The starting design is a 126-residue nanobody modelled against a VRR-NUC domain protein from Methylobacterium. All structures and outcomes here come from comparing computer predictions, and none is measured.

Target sequence: MASRAQPEHHIQVAIVARLRGSFDAIVAAVPNGGRRGKREAVELRAEGVEPGHPDLIAYGRDGRVLLFEVKAAGGSLSAAQRRLIPNLRERGFPVAVVRDVEGAVQAMREAGFGPRRGPAPEPATEF

Starting nanobody: EVQLQASGGGLVQAGGSLRLSCAASGRTRGVYLMAWFRQAPGKEREFVTAIALITGSTSYTDSVKGRFTISRDNAKNTVYLEMNSLKPEDTAVYYCATVRGVLTDGIGDPEEYTYWGQGTQVTVSS

Computed backbone of the complex, before any changes:
Amino acid sequence: MASRAQPEHHIQVAIVARLRGSFDAIVAAVPNGGRRGKREAVELRAEGVEPGHPDLIAYGRDGRVLLFEVKAAGGSLSAAQRRLIPNLRERGFPVAVVRDVEGAVQAMREAGFGPRRGPAPEPATEF
Amino acid sequence: EVQLQASGGGLVQAGGSLRLSCAASGRTRGVYLMAWFRQAPGKEREFVTAIALITGSTSYTDSVKGRFTISRDNAKNTVYLEMNSLKPEDTAVYYCATVRGVLTDGIGDPEEYTYWGQGTQVTVSS
């Protein structure tokens, strides 16, 4: 195992920037990490955290959607991911597992996302 | 649910040709990839080729490059495998397979695929 959680974070940041800049899509993260207190799994599930959920969602035109699981080089899917990703696919939601910006760009093209139509929108500054 | 129907197998002399078809039906939204695998008696299922259905991009295992061609007809939800210069070692049951999404790595890993056709037998006699 060559990667740390911080490398996946950097990869994800790069992917988000590139996809937003290149494609006609809304790209959103599913926050399920970051600052962890000693929160119990029961509390997280009650708040809507779903173990194994992909890290990113791309929304395109006409209901097009692609879910992304972002892994560092050499990283493997967790047991929760191995259960949930097939379930999402069975329900009709396409998923790509990607390890770098180039893989994410290729996945967007293979899923039929079109190029960005104008200047990248200004990022939101409020949360 | 995605249903895959593979057909076109048969018995052929070495050097001959066959064309396999894989017709997809059911809920095909999000299906962007179609692959062929094959399994010879006593061996594990192995990757043969795949095509990205929207872009047309293809990949092939080394042993079939130059002899096999994958193509698609999106209007018919069908993928074809043209097999030329067939050899006895091409003898296998051929399966088509797919998944909802994109496989940027793992395209050759059968465990990445959710839906499988029942297979069609290809036998190449010497």
């Amino acid at each position: 195992m060559a990667s740390r959680a911080q490398p996946e974070h950097h990869i994800q940041v790069a992917i988000v920037a590139r996809l937003r800049g290149s494609f006609d899509a809304i790209v959103a993260a599913v926050p399920n990490g970051g600052r962890r207190g000693k929160r119990e799994a029961v509390e997280l599930r009650a708040e809507g955290v779903e173990p194994g959920h992909p890290d990113l969602i791309a929304y395109g035109r006409d209901g097009r959607v692609l879910l992304f699981e972002v892994k560092a080089a050499g990283g493997s899917l967790s047991a929760a991911q191995r259960r949930l990703i097939p379930n999402l696919r069975e329900r009709g939601f396409p998923v790509a597992v990607v390890r770098d910006v180039e893989g994410a760009v290729q996945a967007m093209r293979e899923a039929g996302f079109g190029p960005r139509r104008g200047p990248a929108p200004e990022p939101a500054t409020e949360f | 649910e995605v249903q895959l129907q593979a057909s076109g197998g048969g018995l052929v002399q070495a050097g001959g040709s066959l064309r396999l078809s894989c017709a997809a039906s059911g809920r095909t939204r999000g299906v962007y990839l179609m692959a062929w695998f094959r399994q010879a008696p006593g061996k594990e299922r192995e990757f043969v080729t795949a095509i990205a259905l929207i872009t047309g991009s293809t990949s092939y295992t080394d042993s079939v490059k130059g002899r096999f061609t994958i193509s698609r007809d999106n209007a018919k939800n069908t993928v074809y495998l043209e097999m030329n210069s067939l050899k006895p070692e091409d003898t296998a049951v051929y399966y088509c397979a797919t998944v909802r999404g994109v496989l940027t790595d793992g395209i050759g890993d059968p465990e990445e695929y959710t839906y499988w056709g029942q297979g069609t037998q290809v036998t190449v006699s010497s």

Residues are numbered sequentially along each chain, not by an antibody scheme. The nanobody sits on a target strand and the helices on either side of it. In CDR3, the backbones of R100 and V102 pair with the backbone of target V95, while T104 and D105 reach target V97 and R99. In CDR1, R27 and R29 hydrogen bond to the target's backbone, and Y32 rests on target P94, E110 and A111. In CDR2, A52, I54 and T55 cover the helix end at target E110 to G112.

Each variant carries its mutations on the parent sequence, meaning the best design so far, and is compared with it.

## T104V/D105L in CDR3

Problem: Is the predicted effect of T104V/D105L on affinity positive, negative, or null?

Solution: Strongly negative, so the parent sequence stays. In the parent, binder T104 hydrogen bonds to the backbone of target V97 and lies against target G103, and binder D105 forms a salt bridge with target R99. Valine and leucine can make neither polar interaction, and the variant cannot be placed on the target with confidence. Losing the charge pair is a plausible cause, but this variant cannot separate the mutations.

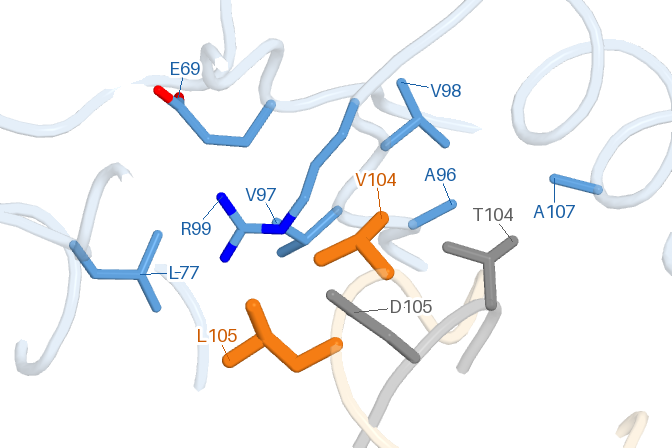
T104V/D105L is laid onto the parent's pose near target V97, V98 and R99, with old side chains gray, new ones orange and target residues blue. In every panel, a dashed line is a polar contact in that particular model; some don't hold up in repeat predictions, and the text doesn't count them.

## I54Y/R100Y in CDR2 and CDR3

Problem: Which label fits the prediction for I54Y/R100Y: beneficial, detrimental, or neutral?

Solution: Detrimental, and neither mutation is kept. Binder I54 normally touches target A111 and G112. Binder R100 lies along target R89 and G92 and hydrogen bonds to the backbone at target R89 and E90. With tyrosine at both positions, no reliable binding mode emerges. A rigid ring may fit poorly at either site, though the loss cannot be assigned to one of them.

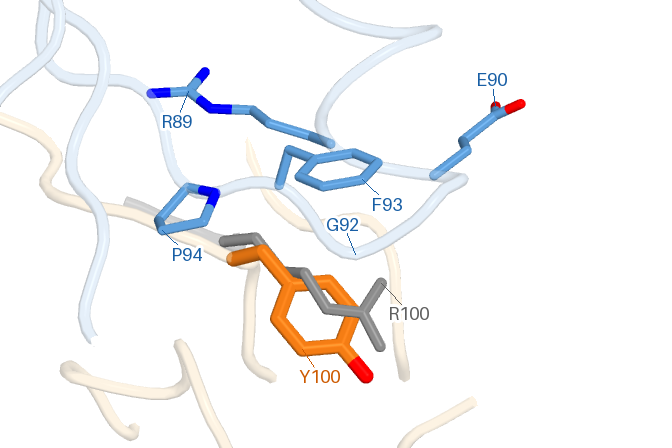
The R100Y mutation is shown with target R89, E90, G92, F93 and P94.

## R27G/R29G in CDR1

Problem: Is predicted binding to the target diminished in the R27G/R29G variant?

Solution: Yes, greatly, and the parent sequence is retained. Binder R27 hydrogen bonds to the backbone of target R91, and binder R29 to that of target G63. Glycine removes these side chains, and the variant's position on the target becomes uncertain. The missing bonds may be responsible, as may the added flexibility of a glycine-rich loop.

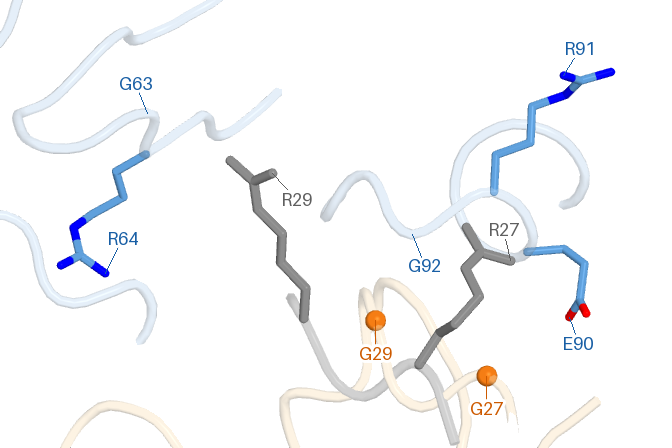
R27G/R29G is shown with target G63, R64, E90, R91 and G92.

## Y32F/L33G in CDR1

Problem: Does the Y32F/L33G variant show enhanced predicted affinity over the parent sequence?

Solution: Yes, enhanced, and it becomes the new parent. Binder F32 covers target P94, E110 and A111 just as the tyrosine does, so the hydroxyl appears dispensable on this largely nonpolar patch. Position 33 has no lasting contact with the target as either leucine or glycine. Elsewhere, binder T55 gains packing against target R109. Shedding the hydroxyl may suit the patch, or removing the leucine may let the loops settle differently, but neither mutation can take the credit alone.

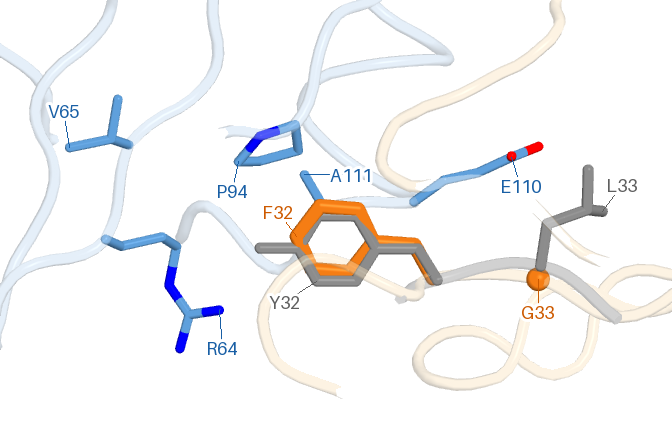
Y32F/L33G is shown with target R64, V65, P94, E110 and A111.

## G30L in CDR1

Problem: Quick question: is G30L expected to make the nanobody bind the target better?

Solution: No, it is predicted to bind far worse and is dropped. Binder G30 only grazes target P94, and with leucine there the model finds no convincing placement. A light contact need not mean spare room. The leucine may crowd the target, or the loop may need a backbone shape that glycine adopts more easily.

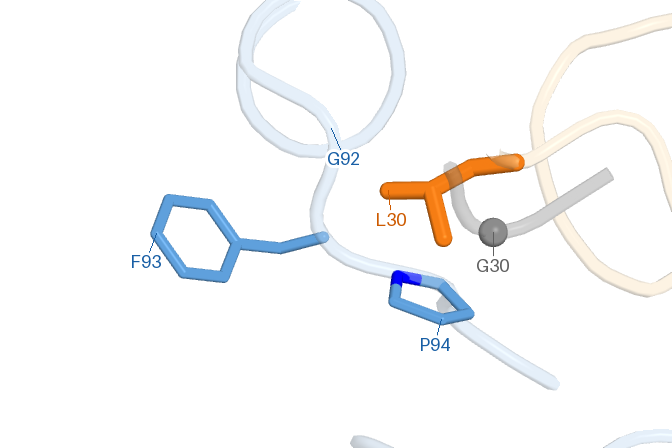
G30L is shown with target G92, F93 and P94.

## Y115N in CDR3

Problem: Is the computed effect of Y115N on affinity positive, negative, or null?

Solution: Strongly negative, leaving the parent sequence unchanged. Binder Y115 merely brushes target R89 and E90, yet the asparagine variant has no dependable pose. Such faint contacts do not explain so large a loss. One possibility is that the tyrosine supports the shape of CDR3 from within the nanobody.

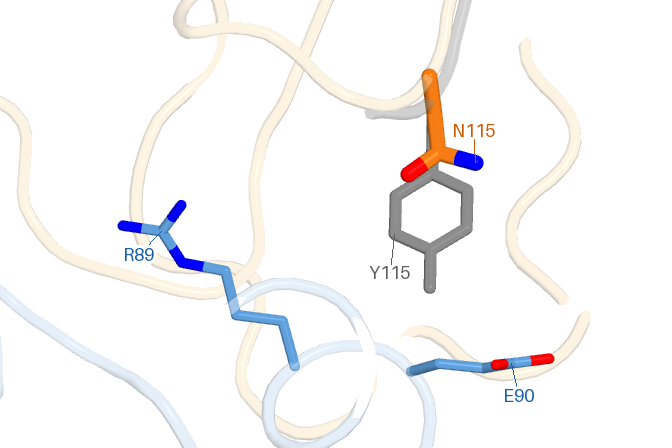
Y115N is shown with target R89 and E90.

## F32N in CDR1

Problem: Is F32N predicted to be beneficial, detrimental, or neutral?

Solution: Highly detrimental, so phenylalanine stays. The ring of binder F32 spans target P94, E110 and A111, whereas the asparagine variant cannot be confidently positioned. Tyrosine and phenylalanine both cover this patch, which suggests that it needs a broad, nonpolar face that a small amide cannot supply.

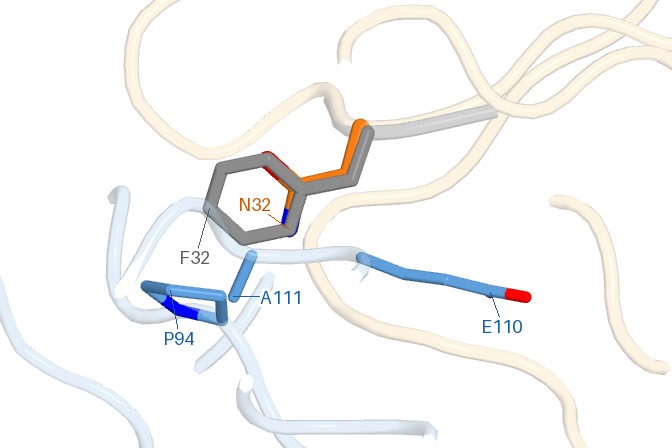
F32N is shown with target P94, E110 and A111.

## R29N in CDR1

Problem: Is modelled binding diminished in the R29N variant?

Solution: No, it is enhanced, and R29N joins the parent sequence. Binder R29 hydrogen bonds to the backbone of target G63, while N29 bonds to the backbone of target G92, in the loop beside the CDR3 site. The shorter side chain may suit this partner and give up less freedom on binding. Position 29 evidently does not require a positive charge.

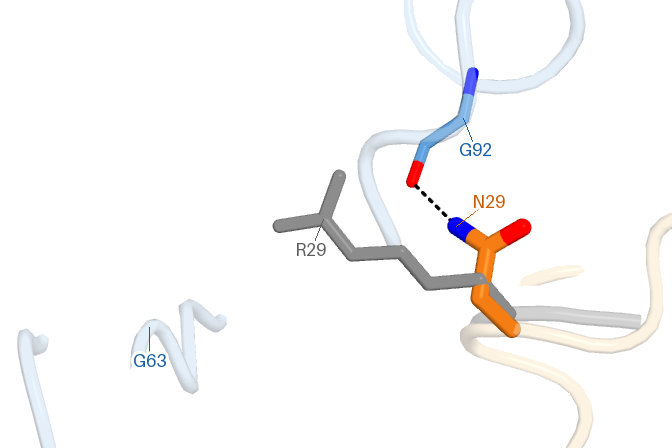
R29N is shown with target G63 and G92.

## R27D in CDR1

Problem: Does the R27D variant show higher predicted affinity than the parent sequence?

Solution: No, it is lower, and arginine remains. In the current parent, binder R27 hydrogen bonds to the backbone of target E90. D27 makes no consistent contact with the target. Aspartate is shorter and cannot donate a hydrogen bond to a backbone carbonyl, and its negative charge may also be unwelcome near the glutamate.

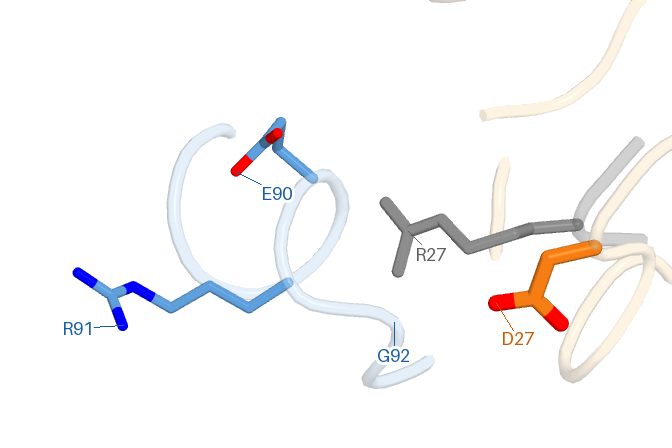
R27D is shown with target E90, R91 and G92.

## R100K/Y115W in CDR3

Problem: Quick question: does R100K/Y115W improve predicted binding?

Solution: No, predicted binding falls sharply, and both mutations are discarded. Binder K100 keeps the main-chain bonds to target R89 and V95 and still lies along target R89, G92 and P94. However, it loses arginine's side-chain hydrogen bond to the backbone of target R89, along with its contact with target F93. The bond from binder N29 to target G92 also disappears.

Binder W115 packs against target E90 more than the tyrosine does, and binder T55 gains contact with target E110, but these gains do not compensate. Preserving charge and aromatic character is not enough here, although either mutation could be the main cause.

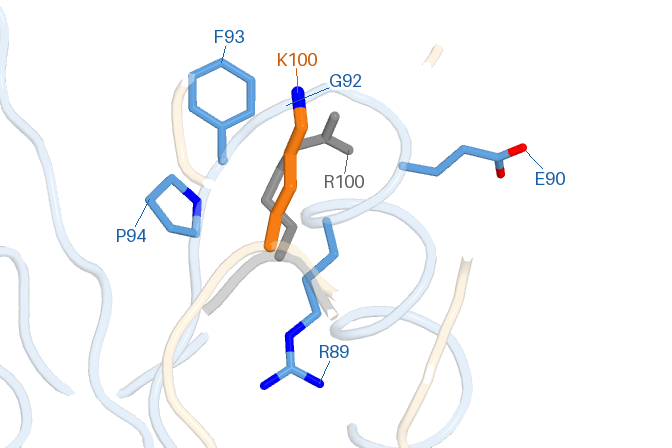
The R100K mutation is shown with target R89, E90, G92, F93 and P94.

## T104V in CDR3

Problem: Is the predicted effect of T104V alone positive, negative, or null?

Solution: Positive, and the variant becomes the parent sequence. Binder V104 gives up threonine's hydrogen bond to the backbone of target V97, keeps its contact with target G103 and adds packing against target Q106. Valine has nearly the same shape as threonine, with a methyl replacing the hydroxyl, so nonpolar contact with this helix seems worth more than the bond. This also points to D105L as the likely problem in T104V/D105L, although that variant has a different parent.

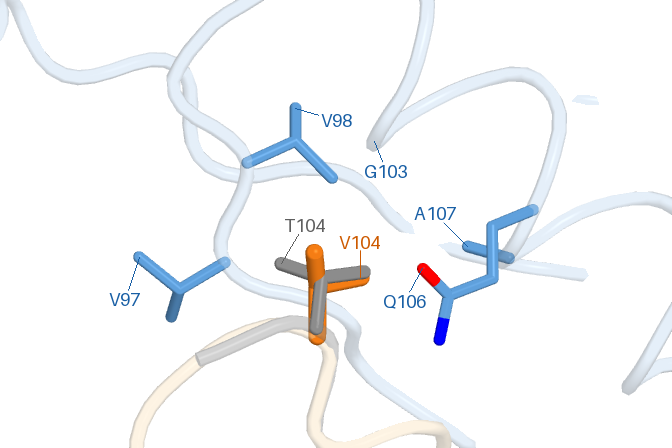
T104V is shown with target V97, V98, G103, Q106 and A107.

## I54S in CDR2

Problem: Which label fits the prediction for I54S: beneficial, detrimental, or neutral?

Solution: Detrimental, so isoleucine stays. Binder S54 hydrogen bonds to the backbone of target R109 and E110 but loses isoleucine's packing on target A111 and G112. Covering these small residues at the helix end appears more valuable than adding polar bonds, which have to compete with water.

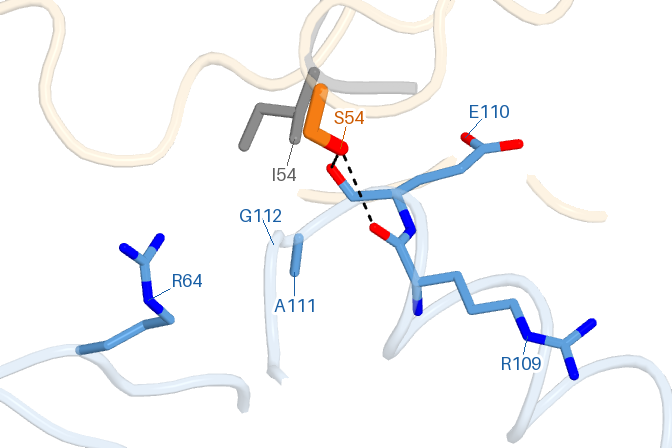
I54S is shown with target R64 and R109 through G112.

## R100Y in CDR3

Problem: Is predicted binding diminished by R100Y on its own?

Solution: Yes, diminished, and the parent sequence stands. Binder Y100 preserves the main-chain bonds to target R89 and V95 and packs against target R89, G92 and P94. Like lysine, it lacks arginine's side-chain bond to the backbone of target R89, and binder N29 again loses its bond to target G92. The shared pattern suggests that arginine's guanidinium group anchors this site and helps keep CDR1 in place.

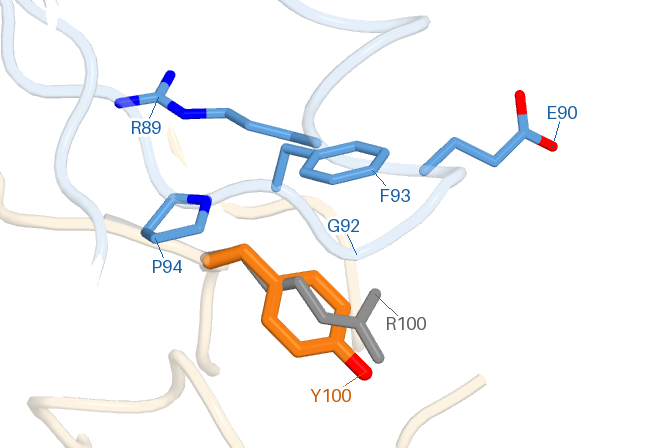
R100Y is shown with target R89, E90, G92, F93 and P94.

## L103Q in CDR3

Problem: Does the L103Q variant show enhanced computed affinity over the parent sequence?

Solution: No, it is reduced, and leucine is retained. Binder L103 has only glancing contact with target R89 and Q106. Q103 is similarly marginal, while also skimming target E110. The contacts do not account for the loss, though leucine may help hold CDR3 in shape.

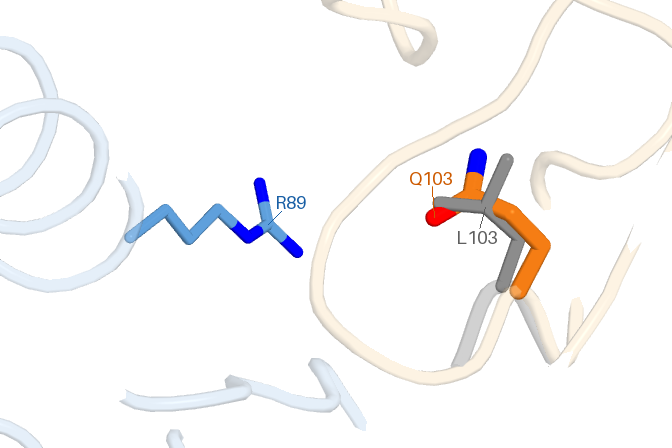
L103Q is shown with target R89.

## T55S in CDR2

Problem: Quick question: is the nanobody expected to bind better with T55S?

Solution: No, it is predicted to bind worse, so threonine stays. Binder T55 rests against target R109, while S55 has no persistent target contact. Serine keeps the hydroxyl but lacks the methyl group, which probably supplies that packing. Binder R100 gains contact with target F93 and P94 without making up the difference.

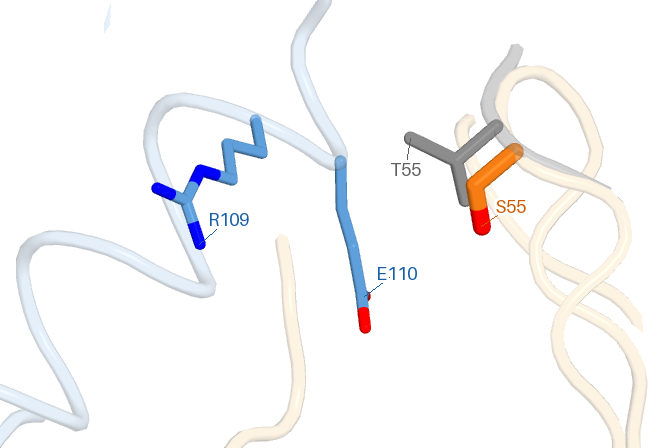
T55S is shown with target R109 and E110.

## The resulting design

The best design overall carries R29N/Y32F/L33G/T104V. Its interface is modelled with confidence, and its predicted binding is far better than that of the starting nanobody.

Final nanobody: EVQLQASGGGLVQAGGSLRLSCAASGRTNGVFGMAWFRQAPGKEREFVTAIALITGSTSYTDSVKGRFTISRDNAKNTVYLEMNSLKPEDTAVYYCATVRGVLVDGIGDPEEYTYWGQGTQVTVSS

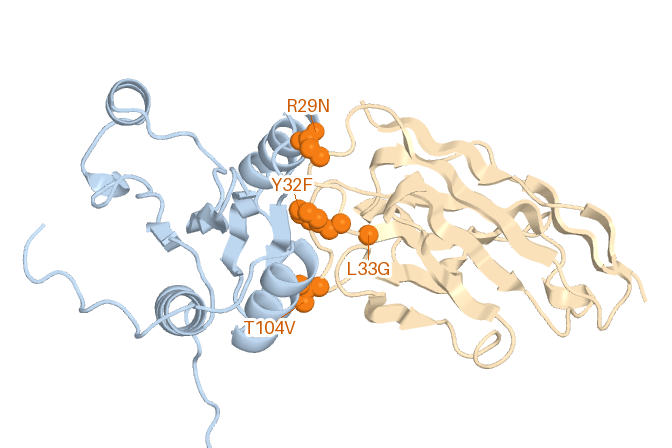
The whole final complex is shown with the target pale blue, the binder pale orange and the side chains that differ from the start as orange spheres.

## What this target wants from a binder

The predictions favor a CDR3 that pairs its backbone with target V95 through binder positions 100 and 102. Arginine is preferred at binder 100, where it bonds to the backbone of target R89, and valine at 104, against target G103 and Q106. The salt bridge from binder D105 to target R99 appears worth preserving, although it is never changed alone.

In CDR1, they favor an aromatic ring at binder 32 over target P94, E110 and A111, with phenylalanine tested only together with G33. They also favor side chains that hydrogen bond to the target's backbone: binder R27 to target E90, and binder N29 to target G92. In CDR2, binder I54 and T55 provide the preferred packing around target R109 to G112.

The predictions argue against small polar replacements at binder 32 and 54, serine at 55, aspartate at 27 and substitutes for arginine at 100. They also caution against treating lightly contacting positions as free to change, since the tested mutations at binder G30, L103 and Y115 all lower predicted binding.